Student: The target is cytidylate kinase from Selenomonadaceae, with this sequence: MLITIGRQYGAGGREVAELLAKELQLPLYDRKLVALIAEHLEKGCKLEELNLTYANLYGEESPYEHIFDNVIKNDDMFMFRPQAKAIRALAEQEGSGIFVGRCANYILDDHKAFSFFIVADDEFRKTRGKLVYHKSLDELKKEDKKRASYYNYYTSLNWGDAKDYDLVINTGKTGIEGAVKIIKDYVMSHSN

The starting design is a 64-residue minibinder: MKLLAVKRYDSDDDDDDDPNYRVILYLEKDPDGQLIRILIAVDSDGRPITIVILTDDFIKTYTV

The predicted pose of the binder on its target:
Amino acid sequence: MLITIGRQYGAGGREVAELLAKELQLPLYDRKLVALIAEHLEKGCKLEELNLTYANLYGEESPYEHIFDNVIKNDDMFMFRPQAKAIRALAEQEGSGIFVGRCANYILDDHKAFSFFIVADDEFRKTRGKLVYHKSLDELKKEDKKRASYYNYYTSLNWGDAKDYDLVINTGKTGIEGAVKIIKDYVMSHSN
Amino acid sequence: MKLLAVKRYDSDDDDDDDPNYRVILYLEKDPDGQLIRILIAVDSDGRPITIVILTDDFIKTYTV
């Protein structure tokens, strides 16, 4: 079962994805995890590409902290092609998962993925932005413009356009748990 | 399995709606000497939600 979740910043889309992953027992693939997998697919498992100290690797049973150089470069991690390759590899090899953002609805359109877009009204996002992220509504909207610019450029579609998703869900109306229930009921009724 | 390294990737200003999100990379060597990357994604409560095992030959994912 493949699920994609696009979202406005501050609409609680990540929290919807986390709860849905737990309830459906599906792996959750977000931007950072996809980027790390993409880096692996490009470079492989090479010790010399990790800035490691051998003194911290042997004989210790407690958690380690290691400072890596930038093995994962932000410009390489955010390029569409490496991430699309990682998303497709995960979908094809594992056959299941929840993918958050990164044009996954477009990338997996031919893989029978269920696609959702999470929105909320400005008042809901303003309150959540202040309490959770210490960001203004304008800062949230600026991030949304960046997401839209990336998506629109690589897909030739319009970010958040309702026709490109199975459902668009307003968490300002449904709440987070309400959105999870709607998605779960939808995918369970359409998986047969 | 022999642990070689641990790296923690904390959330930053560019991360999605989860300021407490982390990914932990473990680099290990299996008994045959092959390098293995283990990625552990944690939720907002710090609990593991996804484990990804990466080798040169395959990707395998587990839920927790």
């Amino acid at each position: 079962m493949l699920i994609t979740i696009g979202r406005q910043y501050g609409a609680g889309g990540r929290e919807v994805a986390e709860l849905l992953a737990k309830e459906l027992q599906l792996p959750l693939y977000d931007r950072k995890l996809v980027a790390l997998i993409a880096e692996h697919l490009e470079k492989g498992c090479k010790l010399e590409e990790l800035n490691l100290t051998y003194a911290n690797l042997y004989g210790e049973e407690s958690p380690y902290e290691h400072i890596f150089d930038n093995v994962i470069k932000n410009d390489d991690m955010f390029m569409f092609r490496p991430q699309a390759k990682a998303i497709r590899a995960l979908a094809e090899q594992e056959g299941s998962g929840i993918f958050v953002g990164r044009c996954a609805n477009y990338i997996l359109d031919d893989h029978k993925a269920f696609s959702f877009f999470i929105v909320a009204d400005d008042e809901f996002r303003k309150t959540r932005g202040k309490l959770v992220y210490h960001k203004s509504l304008d800062e949230l909207k600026k991030e949304d413009k960046k997401r839209a610019s990336y998506y629109n450029y690589y897909t030739s579609l319009n970010w958040g356009d309702a026709k490109d998703y199975d459902l668009v869900i307003n968490t300002g109306k449904t709440g987070i748990e309400g959105a999870v229930k709607i998605i779960k009921d939808y995918v369970m009724s359409h998986s047969n | 399995m022999k642990l070689l390294a641990v790296k923690r990737y904390d959330s930053d200003d560019d991360d999605d709606d989860d300021p407490n999100y982390r990914v932990i990379l473990y680099l290990e060597k299996d008994p045959d000497g092959q390098l293995i990357r283990i990625l552990i994604a944690v939720d907002s409560d710090g609990r593991p939600i996804t484990i990804v095992i990466l080798t040169d030959d395959f990707i395998k994912t587990y839920t927790v």

How does it sit on the target?

Tutor: All structures and binding changes here are computed predictions, unconfirmed by measurement. The binder lays its strands across a target helix, with its V23, L39 and V52 covering the target's hydrophobic L33, L36 and I37. Its last strand runs past target P27 and Y29, while an aspartate-rich loop forms salt bridges with target R31 and R147.

Student: The first trial is V42->Q, in the binder's third strand, where valine only grazes target R14. Would that be a step backward?

Tutor: No, it is a predicted step forward, and this design becomes the incumbent. Glutamine also only grazes R14, so its own contacts don't explain the gain. A small shift in seating may contribute: binder I49 and I59 now meet target K22 and L41, while packing against target L52 and Q25 falls away.

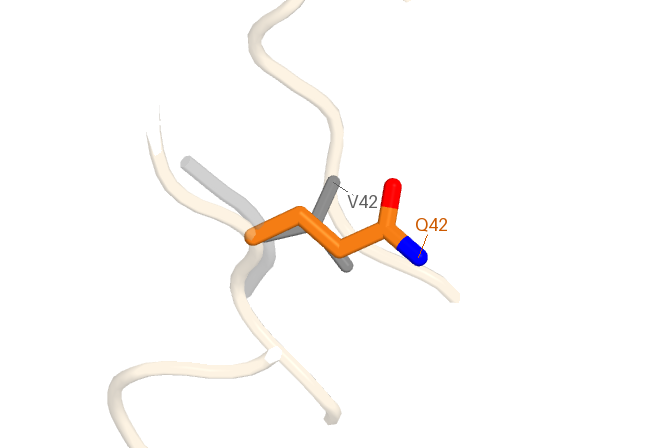
The binder's V42->Q is shown with the old side chain gray and the new one orange; target residues, blue in close-ups, are too distant to appear here. Dashes in these pictures mark polar contacts in a single prediction; some don't hold up in repeat predictions, and the text doesn't count them.

Student: Binder T50, in the fourth strand, rests against target P27 and L33 and hydrogen-bonds to the backbone of L28. How would you characterise the effect of T50->Y?

Tutor: Very unfavourable: predicted binding suffers badly. No reliable bound arrangement emerges, so there are no new contacts to read. Threonine probably suits this spot because it is compact and holds a hydroxyl near the target backbone, whereas tyrosine carries its hydroxyl beyond a bulky ring.

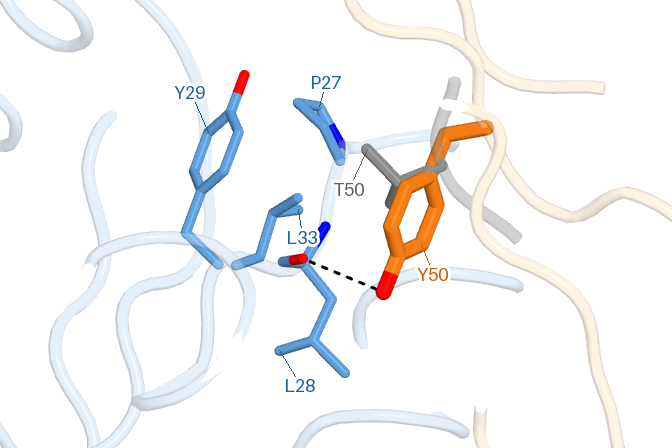
The binder's T50->Y is shown with target P27, L28, Y29 and L33.

Student: Binder Y9, in the first strand, touches target K32, L36 and I72, and binder V23, in the second, touches K32 and L36. Is the variant with Y9->D and V23->Q better, worse or a tie?

Tutor: Worse, and by a wide margin in the prediction, which cannot place the binder with confidence. Both replacements put polar groups where hydrophobic surface covered target L36, a plausible cause, though their effects can't be separated.

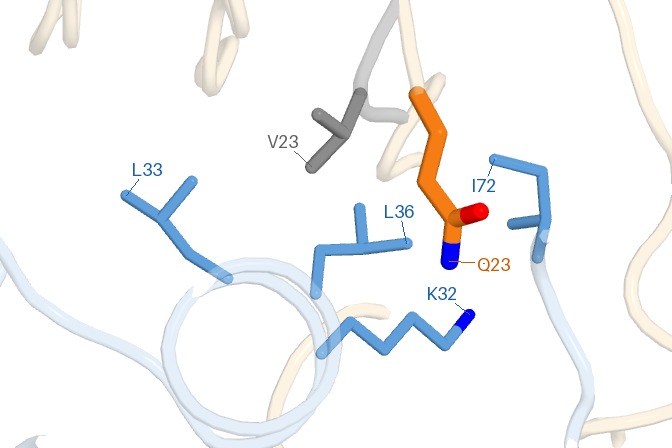
The binder's V23->Q is shown with target K32, L33, L36 and I72.

Student: Binder D16, in the acidic loop, hydrogen-bonds through its backbone to target Y9, and binder A41, in the third strand, brushes target L33. Rate D16->I with A41->S: helps, hurts or neutral?

Tutor: Neutral, as modelled, so neither is kept. Isoleucine finds no lasting partner, serine lightly touches target L28 and L33, and binder D10 loses its backbone hydrogen bond to target K32. These loop contacts seem to contribute little in this design.

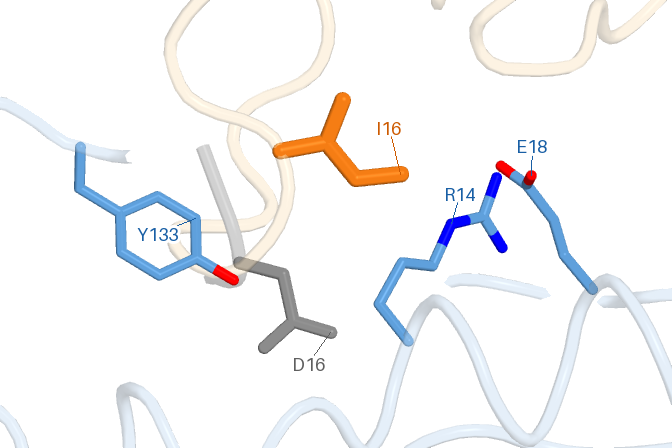
The binder's D16->I is shown with target R14, E18 and Y133, with the old binder laid onto the new pose.

Student: Binder D56, in another loop, hydrogen-bonds to the backbone of target C45. Should I expect D56->S to boost binding?

Tutor: No, expect essentially no change, and the incumbent stays. Serine gives up that bond and just reaches target H40. Elsewhere, binder K7 gains a salt bridge to target E65 and binder L27 meets target F68, which may offset the loss.

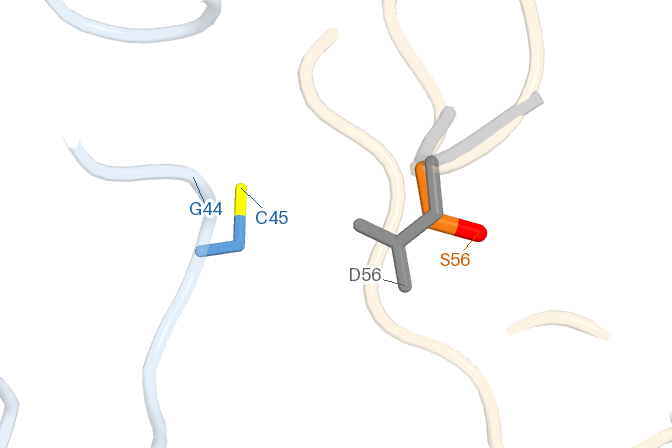
The binder's D56->S is shown with target G44 and C45.

Student: Binder T63, in the fifth strand, lies against target L26 and P27. Say we make T63->A. Gain, loss or no real change?

Tutor: A predicted gain, so it joins V42->Q in the incumbent. Alanine keeps both contacts and adds target Q25. A smaller side chain may let the end of the strand settle closer to this target loop.

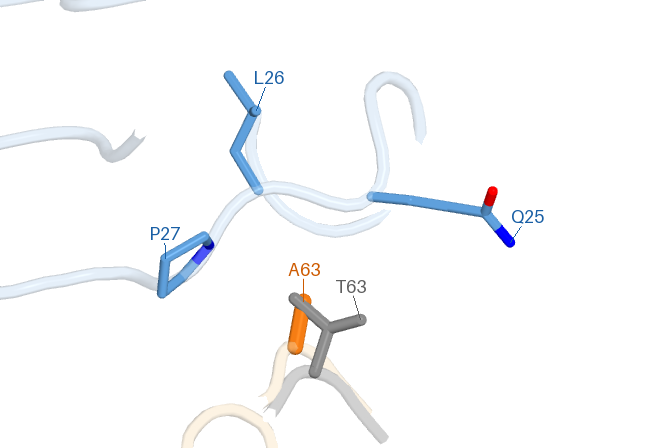
The binder's T63->A is shown with target Q25, L26 and P27.

Student: Binder A5, in the first strand, has only glancing contact with target L52 and L57. Would A5->K be a step backward?

Tutor: Yes, predicted binding worsens, and alanine stays. Lysine reaches target Y54 and F68, but gains no salt bridge. Bringing a long, charged side chain toward this largely hydrophobic patch may cost more than the added contact repays.

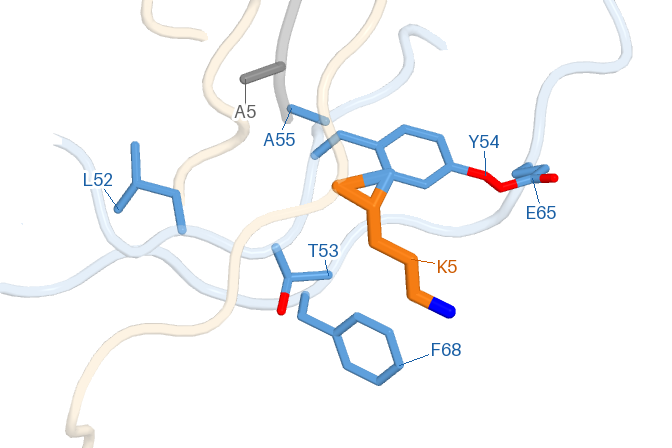
The binder's A5->K is shown with target L52, Y54, E65 and F68 among others, with the old binder laid onto the new pose.

Student: Binder K29, in the second strand, has no consistent contact with the target. Characterise the effect of K29->R.

Tutor: Neutral: computed binding is about the same, and the replacement is dropped. Arginine merely skims target L47. Exchanging one positive side chain for another at the fringe probably changes too little to matter.

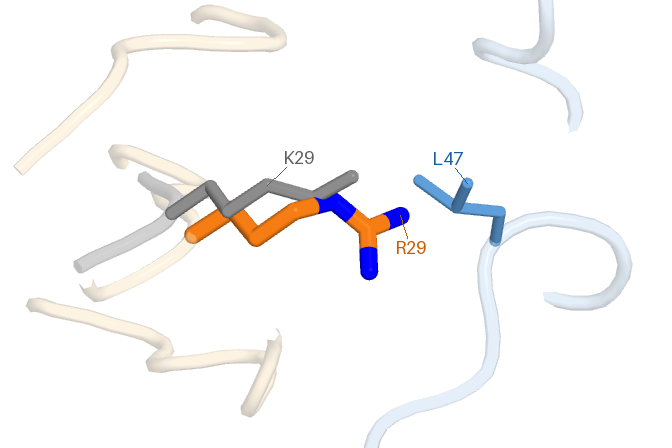
The binder's K29->R is shown with target L47.

Student: This trial pairs A5->K with V23->I. In the incumbent, the alanine brushes target L52 and L57, and the valine sits on target L36. Would you tag it better, worse or tie?

Tutor: Worse, by prediction. Isoleucine touches target K32, L33 and L36, while lysine holds no steady contact. Binder T61 gains a hydrogen bond to target E94, and binder D17 loses its backbone bond to target Y133. Since A5->K is unfavourable alone, it could account for the decline, leaving the effect of V23->I unknown.

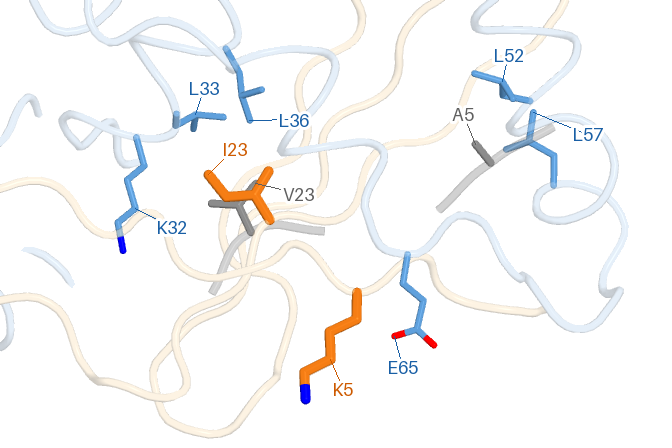
The binder's V23->I and A5->K are shown with target K32, L33, L36, L52, L57 and E65.

Student: Binder V6, in the first strand, now has no regular target partner, and binder D56 bonds to the backbone of target C45. How do you rate V6->I with D56->Y?

Tutor: The pair hurts predicted binding. Isoleucine remains unengaged, while tyrosine bonds to the C45 backbone and also leans on that residue. New contacts form with target F68, D69 and R102, but binder L27 comes away from target L50. These changes don't clearly explain the decline, and neither replacement can be singled out.

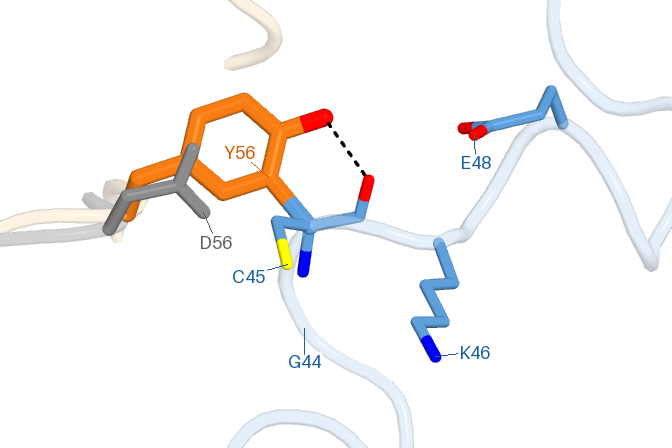
The binder's D56->Y is shown with target G44, C45, K46 and E48.

Student: Neither binder I38, in the third strand, nor F58, in the fifth, keeps contact with the target. Should I expect a boost from I38->V with F58->G?

Tutor: No, expect about the same binding, so the incumbent stands. Neither new residue engages the target, which may be why trimming them matters little. Binder T61 gains a hydrogen bond to target E94, while binder D56 loses its bond to target C45.

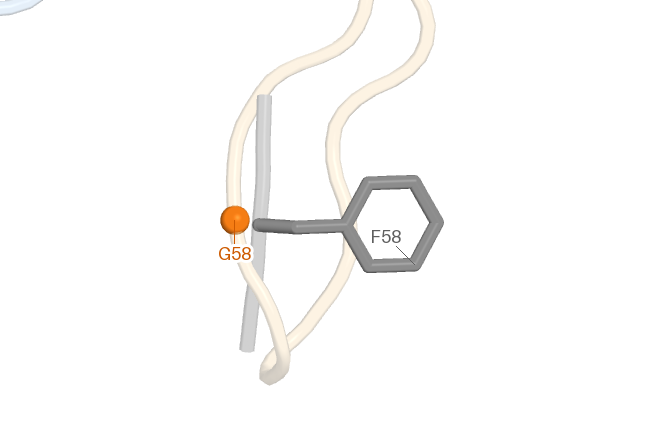
The binder's F58->G is shown, with no target residue near enough to draw.

Student: Binder Y21, in a loop, lies against target R14 and D30 and hydrogen-bonds to D30. Binder T61, in the fifth strand, touches target P27, Y29 and E94, hydrogen-bonding to Y29 and, through its backbone, to E94. Say we engineer in Y21->A and T61->I. Gain, loss or no real change?

Tutor: A computed gain, and both enter the incumbent. Alanine only brushes target R14 and K32. Isoleucine loses the hydrogen bonds but keeps the packing and adds target L90, suggesting that this patch suits a hydrophobic side chain. Elsewhere, binder D16 and R37 gain salt bridges to target K32 and E49, binder D18 nears the like-charged target E15, and some packing on target I37 and Q25 is lost. The credit belongs to the pair.

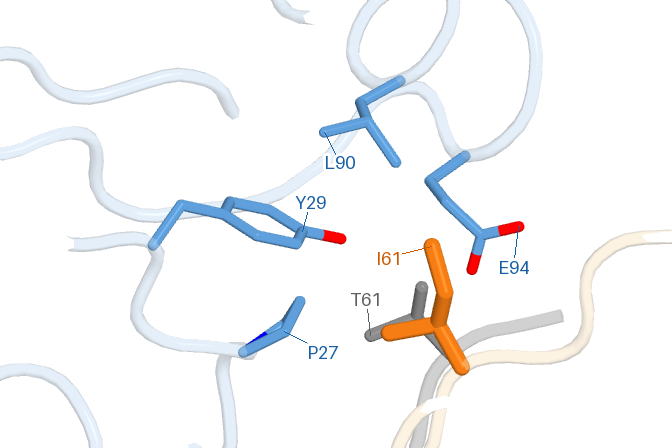
The binder's T61->I is shown with target P27, Y29, L90 and E94.

Student: In the binder's acidic loop, D18 sits near target E15 and E18, while N20 has no stable contact. Would D18->A with N20->G be a step backward?

Tutor: No, the prediction is a step forward, and both are carried on. Alanine settles against target R14, and glycine stays free of the target. Removing a negative charge beside the glutamates plausibly relieves repulsion, although glycine might also help the loop turn. The gain comes despite binder D14 approaching the negative target E143 and binder R37 losing its bridge to target E49.

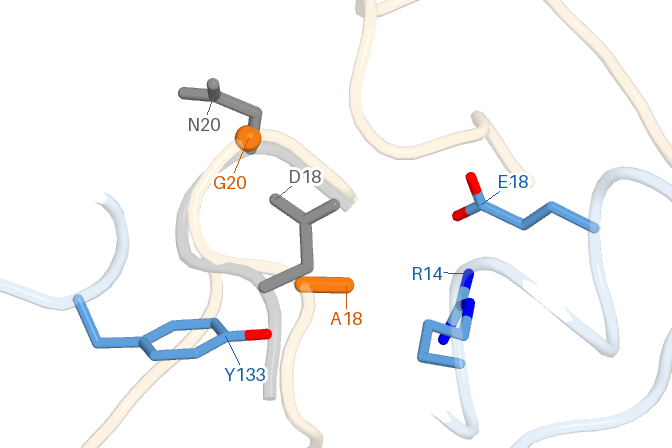
The binder's D18->A and N20->G are shown with target R14, E18 and Y133.

Student: Binder A5 now grazes target A55, and binder D16 forms a salt bridge with target R7 while lying near the like-charged D30. Characterise A5->K combined with D16->N.

Tutor: Unfavourable: modelled binding suffers. Lysine rests on target Y54. Asparagine loses the salt bridge and bonds through its backbone to target Y9, and the backbone of binder A21 bonds to target K32. The lost charge might matter, but A5->K is again a possible explanation by itself.

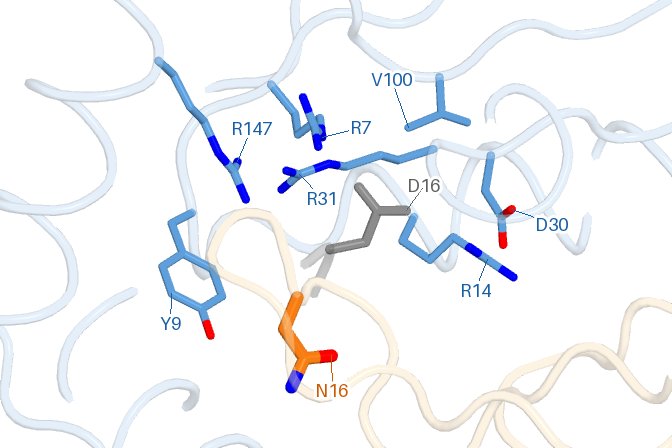
The binder's D16->N is shown with target R7, Y9, R14, D30, R31, V100 and R147.

Student: Take that same binder aspartate, bridged to target R7 and close to D30. Is D16->W better, worse or a tie?

Tutor: Far worse in the prediction, with no dependable placement of the binder. Tryptophan may be too bulky for this charged recess. Isoleucine was tolerated here alongside A41->S, but that was before the aspartate reached R7, so the position's demands probably depend on how the loop sits.

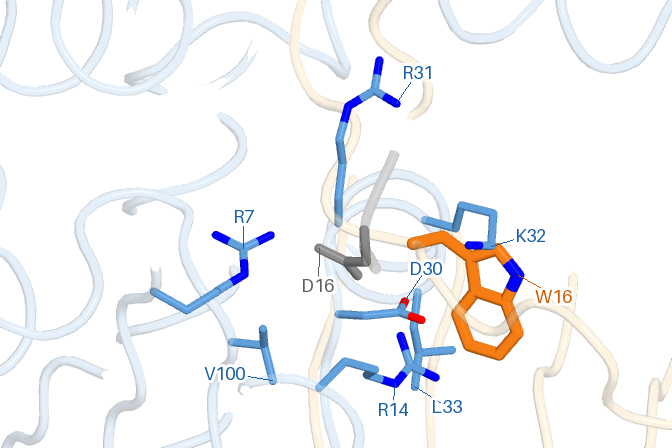
The binder's D16->W is shown with target R7, R14, D30, R31 and K32 among others, with the variant laid onto the earlier design's pose.

Student: Which design comes out best overall?

Tutor: The one carrying D18->A, N20->G, Y21->A, V42->Q, T61->I and T63->A: MKLLAVKRYDSDDDDDDAPGARVILYLEKDPDGQLIRILIAQDSDGRPITIVILTDDFIKIYAV

It is predicted to bind far better than the start, and its interface is modelled with confidence.

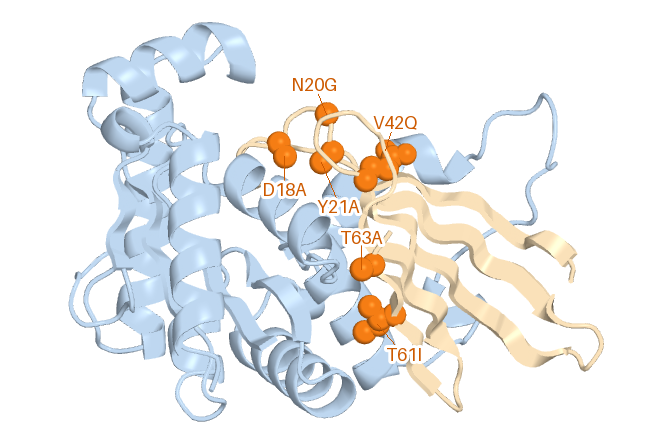
The whole final complex is shown with the target pale blue, the binder pale orange and the side chains that differ from the start as orange spheres.

Student: So what does this target want from a binder?

Tutor: The predictions favour hydrophobic cover for target L33, L36 and I37, supplied by binder Y9, V23, L39 and V52, with a compact threonine at binder position 50 bonding to the backbone of target L28. Around target P27, they favour a small residue at binder position 63 and, in company with Y21->A, isoleucine at 61. Glutamine is preferred to valine at 42, for unclear reasons.

Charge appears to need careful placing. Binder D12, D13, D15, D16 and D17 pair with the target's basic R7, R31, K32, K135 and R147, whereas near target E15 and E18 the predictions favour an uncharged binder position 18, together with glycine at 20. They argue against large aromatics at binder positions 16 and 50, lysine at 5, and making 9 and 23 polar together.